# Nanobody substitutions against a Streptomyces DUF1843 protein

The target was a DUF1843 domain-containing protein from Streptomyces. Its site combined a loop with a helical surface, where charged side chains bordered a hydrophobic patch.

Target: MSADATSYTALYDPEKDALGYVPPLATVLDRAREVLEEKATANIHDHTEMLRAAVSLEMRLRQLVAALEAEGRA

Starting nanobody: QVQLVESGGGLVQAGGSLRLSCAASGFTDFLYAIAWFRRAPGKEREFVAQIDIIEGDIFYTDSVKGRFTISRDHAKNTVSLQMNSLRPEDTAVYYCATQRAFTGGTYWGQGTRVTVSA

This is the structural model for those sequences.
Amino acid sequence: MSADATSYTALYDPEKDALGYVPPLATVLDRAREVLEEKATANIHDHTEMLRAAVSLEMRLRQLVAALEAEGRA
Amino acid sequence: QVQLVESGGGLVQAGGSLRLSCAASGFTDFLYAIAWFRRAPGKEREFVAQIDIIEGDIFYTDSVKGRFTISRDHAKNTVSLQMNSLRPEDTAVYYCATQRAFTGGTYWGQGTRVTVSA
């Protein structure tokens, strides 16, 4: 068990893990819905297909968190 | 881990064009996106353009929309930035950057200088 959260590299760090522009929340939501629908038919036995889906969905989640934080503070 | 090399910078007159390239080599698995940033003398680095690797989504900063085009060569992990209708205020060192998924880090190239003369 971790003894100190501040000595711990977080799984998500927006200052280190964000590359660029965060689209408006509505845009991020629409795009996330599209990607979810596309990945619903992914072949779970295809390693490459599942890896690409995981990377894409992580990026959607990061964008969504960033957009919600931007909206929640404005 | 990942090495990024920019090329294509130079001196050009206002109204002219340049094409920058960013080549990625080394361990390139799980990269989300490749982006261009620029730093003008005396200013902070600013975002220019980004292309997502898996889904292909493209974003630009407002001041370059309609003038700059980012594109990707799938086979080579190479990203290009076509810069048209250049203005003196586009003068900067241009850097490419990428980020690896699952907290795998952010990687920057050494930059290529673009100078746009009046």
């Amino acid at each position: 068990m971790s003894a100190d959260a501040t000595s711990y590299t977080a799984l998500y760090d927006p200052e280190k893990d964000a590359l660029g522009y965060v689209p408006p929340l509505a845009t991020v939501l629409d795009r996330a819905r599209e990607v979810l629908e596309e990945k619903a038919t992914a072949n779970i036995h295809d390693h490459t297909e599942m890896l690409r889906a995981a990377v894409s969905l992580e990026m959607r989640l990061r964008q969504l968190v960033a957009a919600l934080e931007a909206e929640g503070r404005a | 881990q990942v090495q990024l090399v920019e090329s294509g910078g130079g001196l050009v007159q206002a109204g002219g064009s340049l094409r920058l390239s960013c080549a990625a080599s080394g361990f390139t698995d799980f990269l989300y996106a490749i982006a261009w940033f620029r730093r003008a003398p005396g200013k902070e680095r600013e975002f220019v353009a980004q292309i997502d690797i898996i889904e292909g989504d493209i974003f630009y900063t407002d001041s370059v929309k309609g003038r700059f085009t980012i594109s990707r060569d799938h086979a080579k992990n190479t990203v290009s930035l076509q810069m048209n209708s250049l203005r003196p205020e586009d003068t900067a060192v241009y850097y490419c950057a990428t980020q690896r998924a699952f907290t795998g880090g952010t990687y920057w190239g050494q930059g290529t200088r673009v100078t746009v003369s009046a």

All structures and shifts in binding were computed, and none was checked experimentally. Numbering runs sequentially along each chain, not by an antibody scheme, and all substitutions were in the nanobody. The template was the best design so far, initially the starting one.

## 1. Positions 55 and 99

The first mutant changed glutamate 55 to aspartate and glutamine 99 to leucine. In CDR2, Glu55 had paired with target Lys39; in CDR3, Gln99 had hydrogen-bonded to target Leu19's backbone. The pair was predicted to be neutral. Asp55 added a salt bridge to target Arg60, perhaps offsetting the backbone bond Leu99 could not make, and the pose shifted.

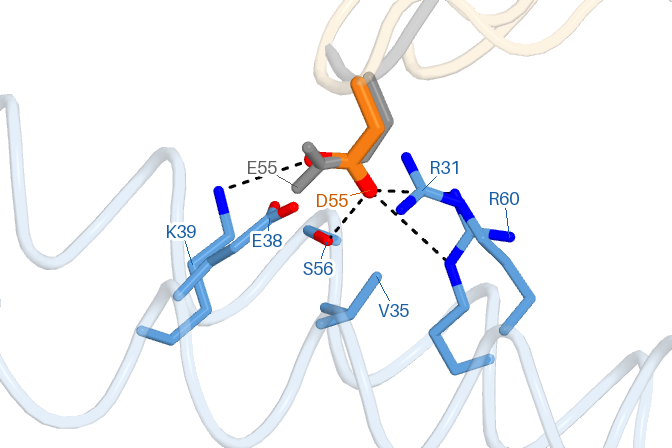
Glutamate 55 (gray) to aspartate (orange), with target Lys39, Ser56 and Arg60 (blue). In every panel, a dashed line is a polar contact in that particular model; the discussion ignores those that don't recur across predictions.

## 2. Positions 50 and 102

Next came glutamine 50 to methionine and phenylalanine 102 to lysine. Gln50 had only grazed the target, while Phe102 lay against target Ala54, Val55 and Glu58. This mutant was predicted to bind far more weakly. No reliable pose emerged, though lysine would plausibly suit that largely nonpolar patch poorly.

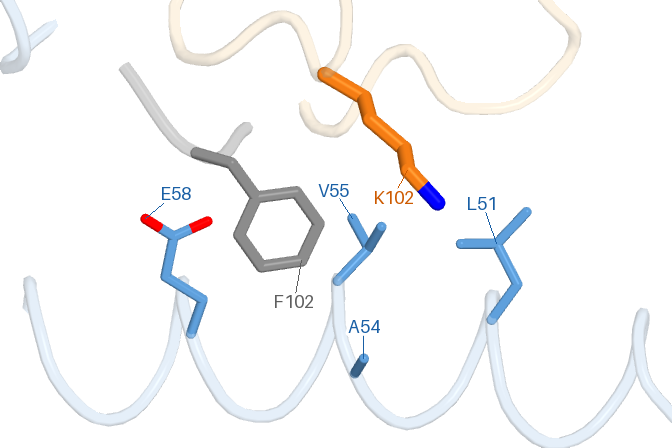
Phenylalanine 102 to lysine, overlaid on the template's pose, with target Ala54, Val55 and Glu58.

## 3. Positions 52 and 105

Aspartate 52 to glutamate accompanied glycine 105 to aspartate. Asp52 had contacted target Met59 and Arg60; Gly105 had no steady partner. The combination was predicted to be beneficial and became the template. The longer Glu52 kept both contacts and hydrogen-bonded to target Gln63, a likely contribution, since Asp105 remained unengaged.

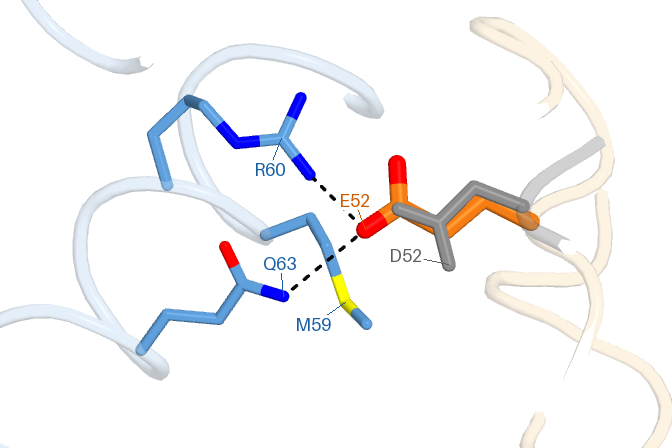
Aspartate 52 to glutamate, with target Met59, Arg60 and Gln63.

## 4. Positions 50 and 101

This mutant took glutamine 50 to alanine and alanine 101 to leucine. Gln50 had brushed target Leu19 and Met59, and Ala101 rested on target Val55. The substitutions were predicted to diminish binding sharply. Without a dependable pose, the cause remained unclear.

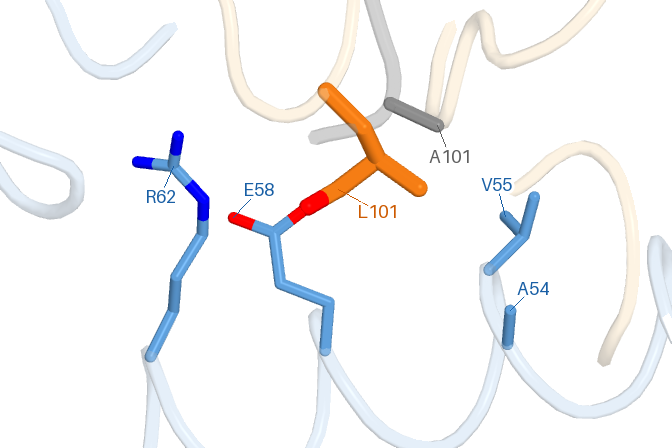
Alanine 101 to leucine, with target Ala54, Val55 and Glu58.

## 5. Positions 52 and 102

Glutamate 52 to phenylalanine replaced a partner of target Arg60, and phenylalanine 102 to tyrosine altered the ring on target Ala54 and Val55. Predicted binding was essentially unchanged. Phe52 lay against target Met59, Arg60 and Gln63, and Tyr102 hydrogen-bonded to target Ala54's backbone. Nanobody Glu55 and Asp57 took over pairing with Arg60, possibly compensating.

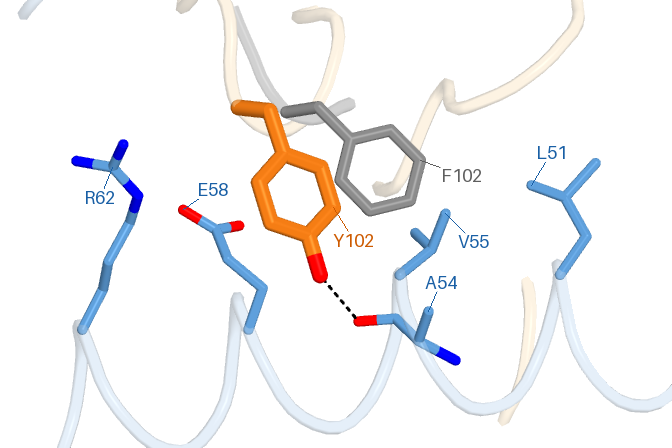
Phenylalanine 102 to tyrosine, with target Ala54 and Glu58.

## 6. Positions 33 and 99

Alanine 33 to isoleucine and glutamine 99 to glutamate altered two neighbors of target Leu19. The result was predicted to be neutral. Ile33 packed against Leu19 and Glu99 paired with target Arg62, so the contacts did not explain the lack of gain.

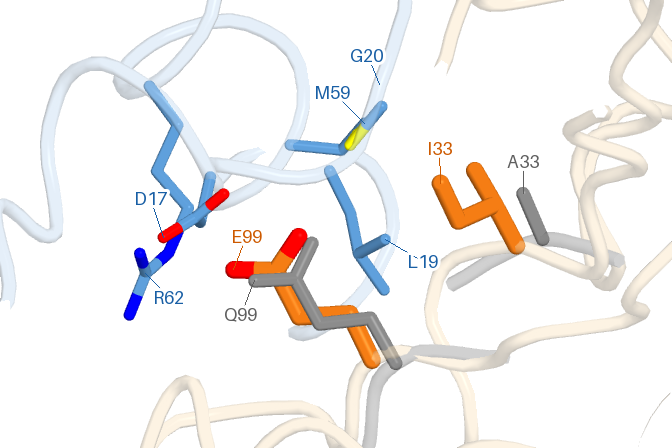
Glutamine 99 to glutamate and alanine 33 to isoleucine, with target Leu19 and Arg62.

## 7. Positions 33 and 102

Alanine 33 to threonine, beside target Leu19, joined phenylalanine 102 to leucine, on target Ala54, Val55 and Glu58. The mutant was predicted to bind more weakly. Leu102 held no steady contact and the pose moved, suggesting that the ring had helped seat CDR3.

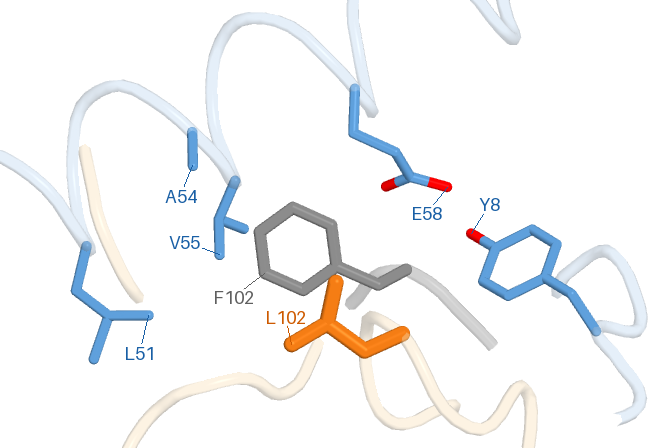
Phenylalanine 102 to leucine, with target Ala54, Val55 and Glu58.

## 8. Positions 32 and 106

Tyrosine 32 to leucine came with threonine 106 to tyrosine. In CDR1, Tyr32 had touched target Val55 and Met59 and hydrogen-bonded to Glu58 and Arg62; Thr106 had touched target Ala18. The pair was predicted to boost binding greatly and was carried forward. Leu32 packed against target Glu58 and Met59, and Tyr106 against target Leu19. Better nonpolar fit may have outweighed the lost hydrogen bonds.

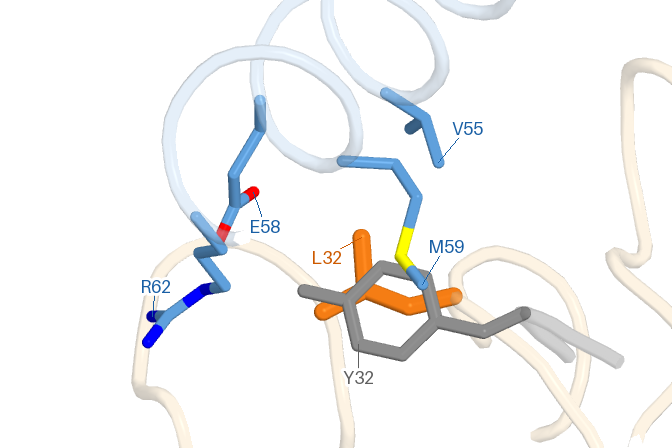
Tyrosine 32 to leucine, with target Glu58, Met59 and Arg62.

## 9. Positions 30 and 31

Phenylalanine 30 to tyrosine and leucine 31 to phenylalanine followed. Phe30 had rested on target Leu51, while Leu31 skimmed target Val55. The predicted effect was neutral. Tyr30 additionally reached target Arg52 and Val55 without evident benefit, and Phe31 stayed peripheral.

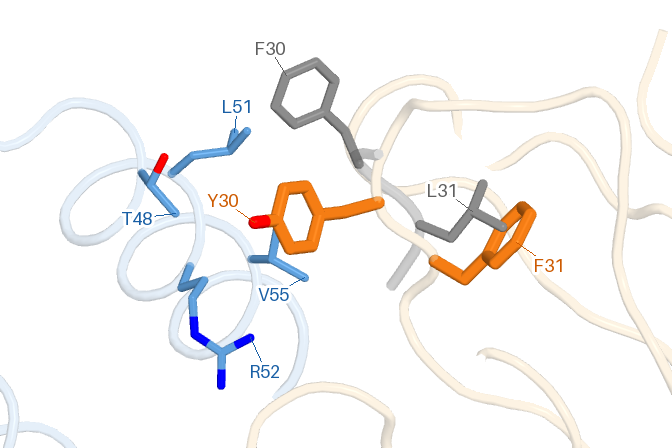
Phenylalanine 30 to tyrosine and leucine 31 to phenylalanine, with target Leu51, Arg52 and Val55.

## 10. Positions 31 and 57

Leucine 31 to arginine, near target Val55, was paired with aspartate 57 to alanine, at a salt bridge to target Arg31. Together they were predicted to be strongly deleterious. No trustworthy pose resulted; a more positive nanobody may suit this arginine-rich site poorly.

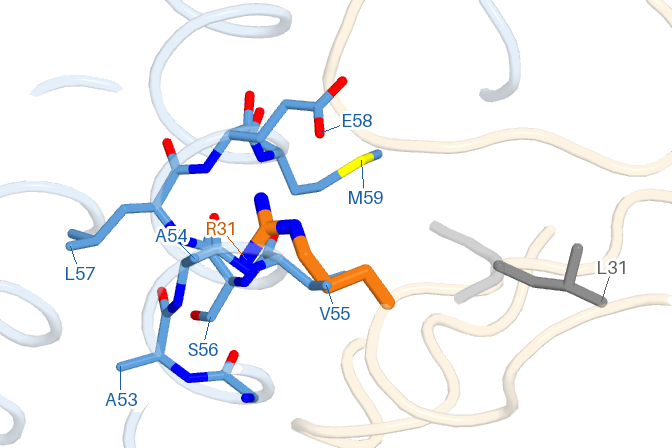
Leucine 31 to arginine, overlaid on the template's pose, with target Arg52 and Val55.

## 11. Positions 32 and 57

This mutant changed leucine 32 to threonine and aspartate 57 to threonine. Leu32 had contacted target Glu58 and Met59, and Asp57 target Arg31. Predicted binding fell steeply. Thr32 retained only Met59, and Thr57 offered Arg31 an uncharged hydrogen bond, so lost packing and lost charge could both have mattered.

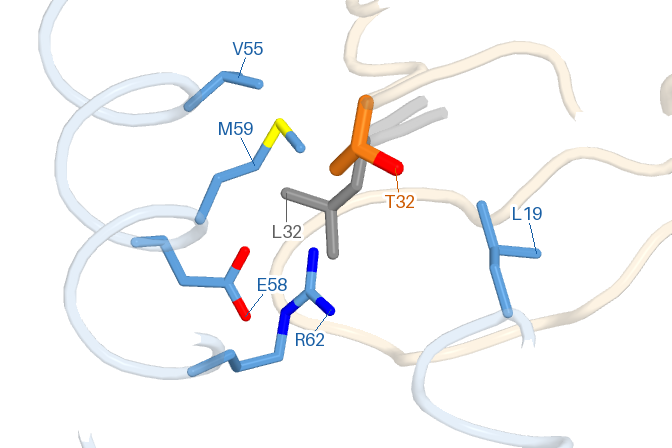
Leucine 32 to threonine, with target Glu58 and Met59.

## 12. Positions 50 and 101

Glutamine 50 to alanine and alanine 101 to leucine recurred on the newer template, where Gln50 hydrogen-bonded to target Gly20's backbone and Ala101 touched target Val55. The pair was predicted to be deleterious. Leu101 gained helical contacts, but the backbone bond vanished and nanobody Phe37 and Gln99 left target Leu19, suggesting a loosened hold on the loop.

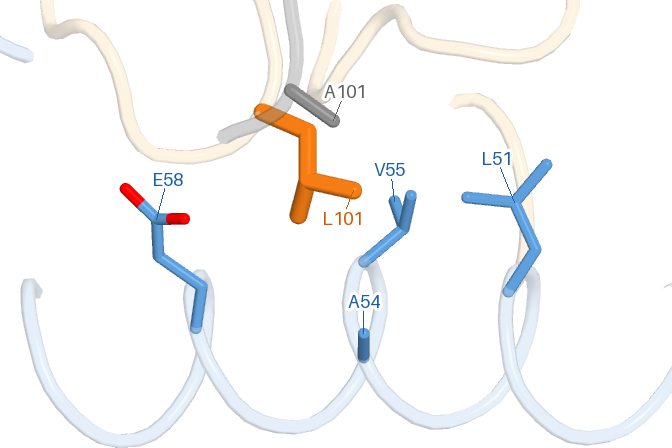
Alanine 101 to leucine, with target Ala54, Val55 and Glu58.

## 13. Positions 55 and 102

Glutamate 55 to serine accompanied phenylalanine 102 to isoleucine. Glu55 had bridged target Arg31 and Lys39, while Phe102 covered target Leu51, Ala54 and Val55. Far weaker binding was predicted. The pose was uncertain, perhaps because both a charged anchor and an aromatic one were gone.

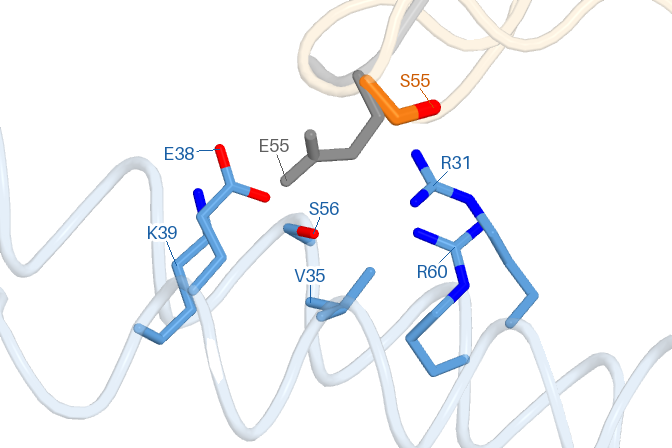
Glutamate 55 to serine, overlaid on the template's pose, with target Arg31 and Lys39.

## 14. Positions 32 and 104

Leucine 32 to methionine, on target Glu58 and Met59, came with glycine 104 to leucine, at the fringe of target Arg62. These were predicted to diminish binding. Met32 added contact with Arg62 and Leu104 stayed marginal. Nanobody Phe37 lost target Leu19, but the contacts offered no clear explanation.

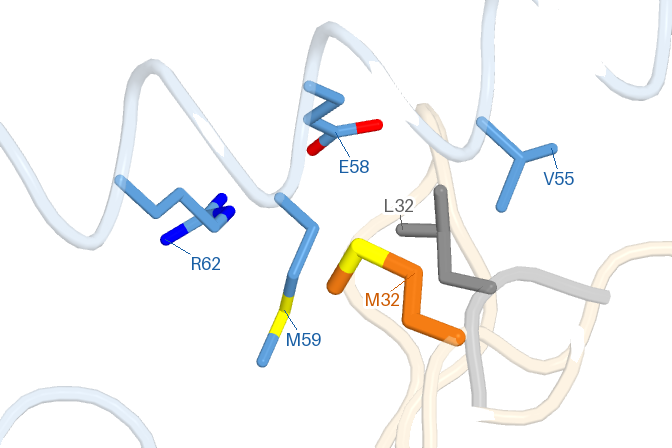
Leucine 32 to methionine, with target Glu58, Met59 and Arg62.

## 15. Positions 50 and 57

Glutamine 50 to histidine and aspartate 57 to asparagine changed the partners of target Gly20 and Arg31, respectively. The mutant was predicted to bind more weakly. His50 lacked the backbone bond, and neither Asn57 nor nanobody Glu55 formed a salt bridge with Arg31; either loss might have been responsible.

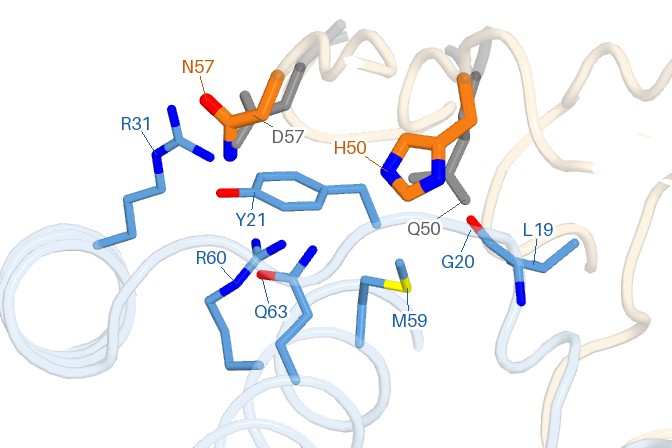
Glutamine 50 to histidine and aspartate 57 to asparagine, with target Gly20 and Arg31.

## 16. Positions 32 and 99

Leucine 32 to tyrosine, on target Glu58 and Met59, joined glutamine 99 to lysine, on target Leu19. The combination was predicted to be severely deleterious. Tyr32 recovered its hydrogen bonds, while Lys99 sat near target Arg62. Charge repulsion, poorer fit of the ring, or both may have contributed.

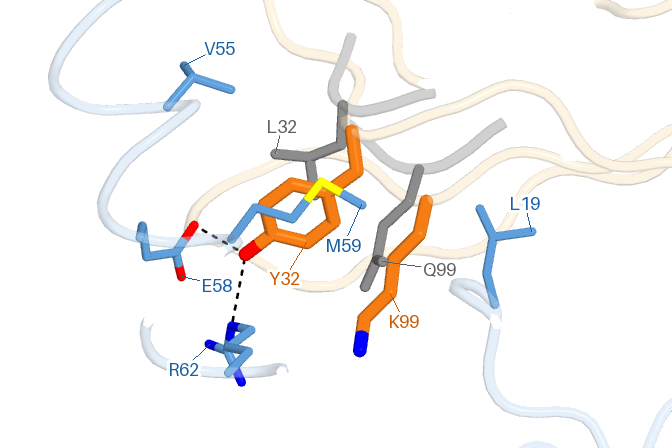
Leucine 32 to tyrosine and glutamine 99 to lysine, with target Leu19, Glu58 and Arg62.

## 17. Positions 55 and 106

Next were glutamate 55 to aspartate and tyrosine 106 to threonine. Glu55 had paired with target Arg31 and Lys39, and Tyr106 lay on target Leu19. The mutant was predicted to bind about as tightly as the template. Asp55 bridged target Lys39 and Arg60, suggesting either acid could serve, and Thr106 gave up Leu19 at little apparent cost.

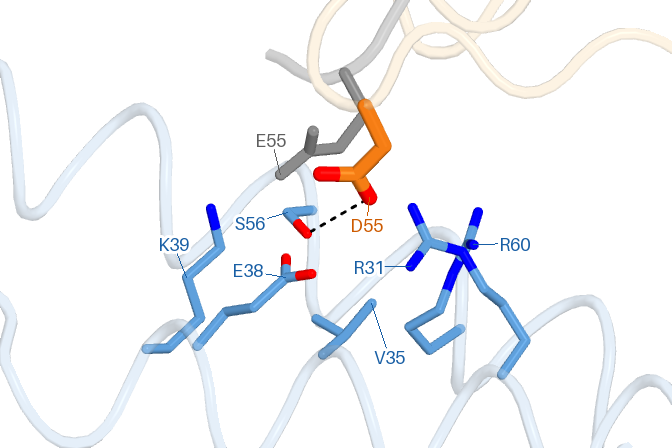
Glutamate 55 to aspartate, with target Arg31, Lys39 and Arg60.

## 18. Positions 54 and 55

Isoleucine 54 to methionine came with glutamate 55 to serine. Ile54 had covered target Arg52, Val55 and Ser56, while Glu55 bridged target Arg31 and Lys39. Binding was predicted to diminish greatly. Met54 lost Ser56 and Ser55 scarcely reached the target, making the missing salt bridges a likely factor.

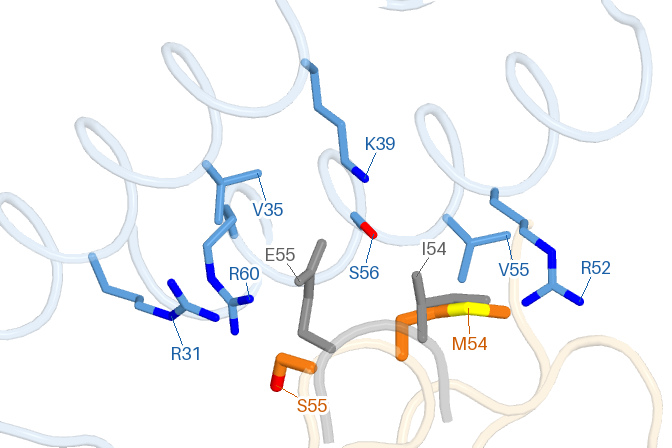
Glutamate 55 to serine and isoleucine 54 to methionine, with target Arg31, Lys39 and Ser56.

## 19. Positions 30 and 106

Phenylalanine 30 to isoleucine and tyrosine 106 to threonine replaced rings on target Leu51 and Leu19, respectively. The pair was predicted to be neutral. Ile30 merely brushed Leu51 and Thr106 had no steady partner, suggesting neither ring was essential.

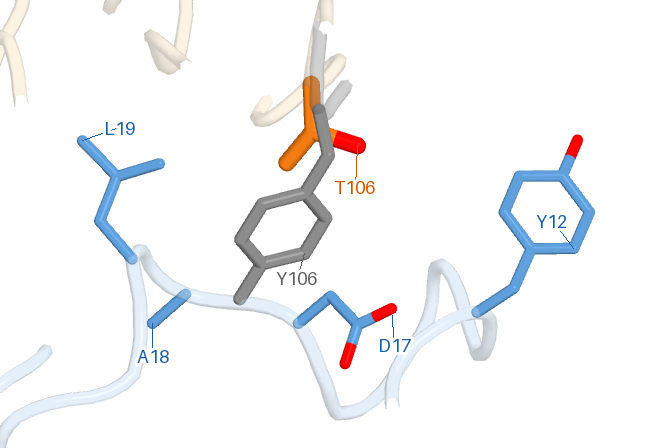
Tyrosine 106 to threonine, with target Ala18 and Leu19.

## The resulting design and the target's preferences

Mutant 8 was the best overall, carrying Leu32, Glu52, Asp105 and Tyr106. It was predicted to bind far more tightly than the start, with moderate confidence in the modelled interface.

Final nanobody: QVQLVESGGGLVQAGGSLRLSCAASGFTDFLLAIAWFRRAPGKEREFVAQIEIIEGDIFYTDSVKGRFTISRDHAKNTVSLQMNSLRPEDTAVYYCATQRAFTGDYYWGQGTRVTVSA

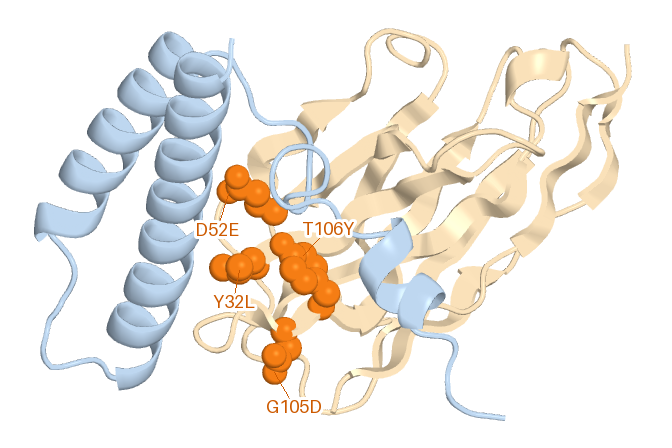
The final complex, with the target pale blue, the nanobody pale orange and side chains differing from the start as orange spheres.

Because substitutions came in pairs, individual preferences remain inferences. On the target's hydrophobic helical patch, the predictions favored leucine at nanobody position 32 and an aromatic ring at 102. They favored acids at 55 and 57, facing target Arg31 and Lys39, and a side chain at 52 long enough to reach target Gln63, whether glutamate or phenylalanine. Along the target loop, they favored keeping nanobody Gln50 and the packing around target Leu19.

Nanobody positions 30 and 106 appeared tolerant. The predictions argued against neutralizing 55 or 57, placing basic residues at 31, 99 or 102, removing the ring at 102, or combining alanine at 50 with leucine at 101.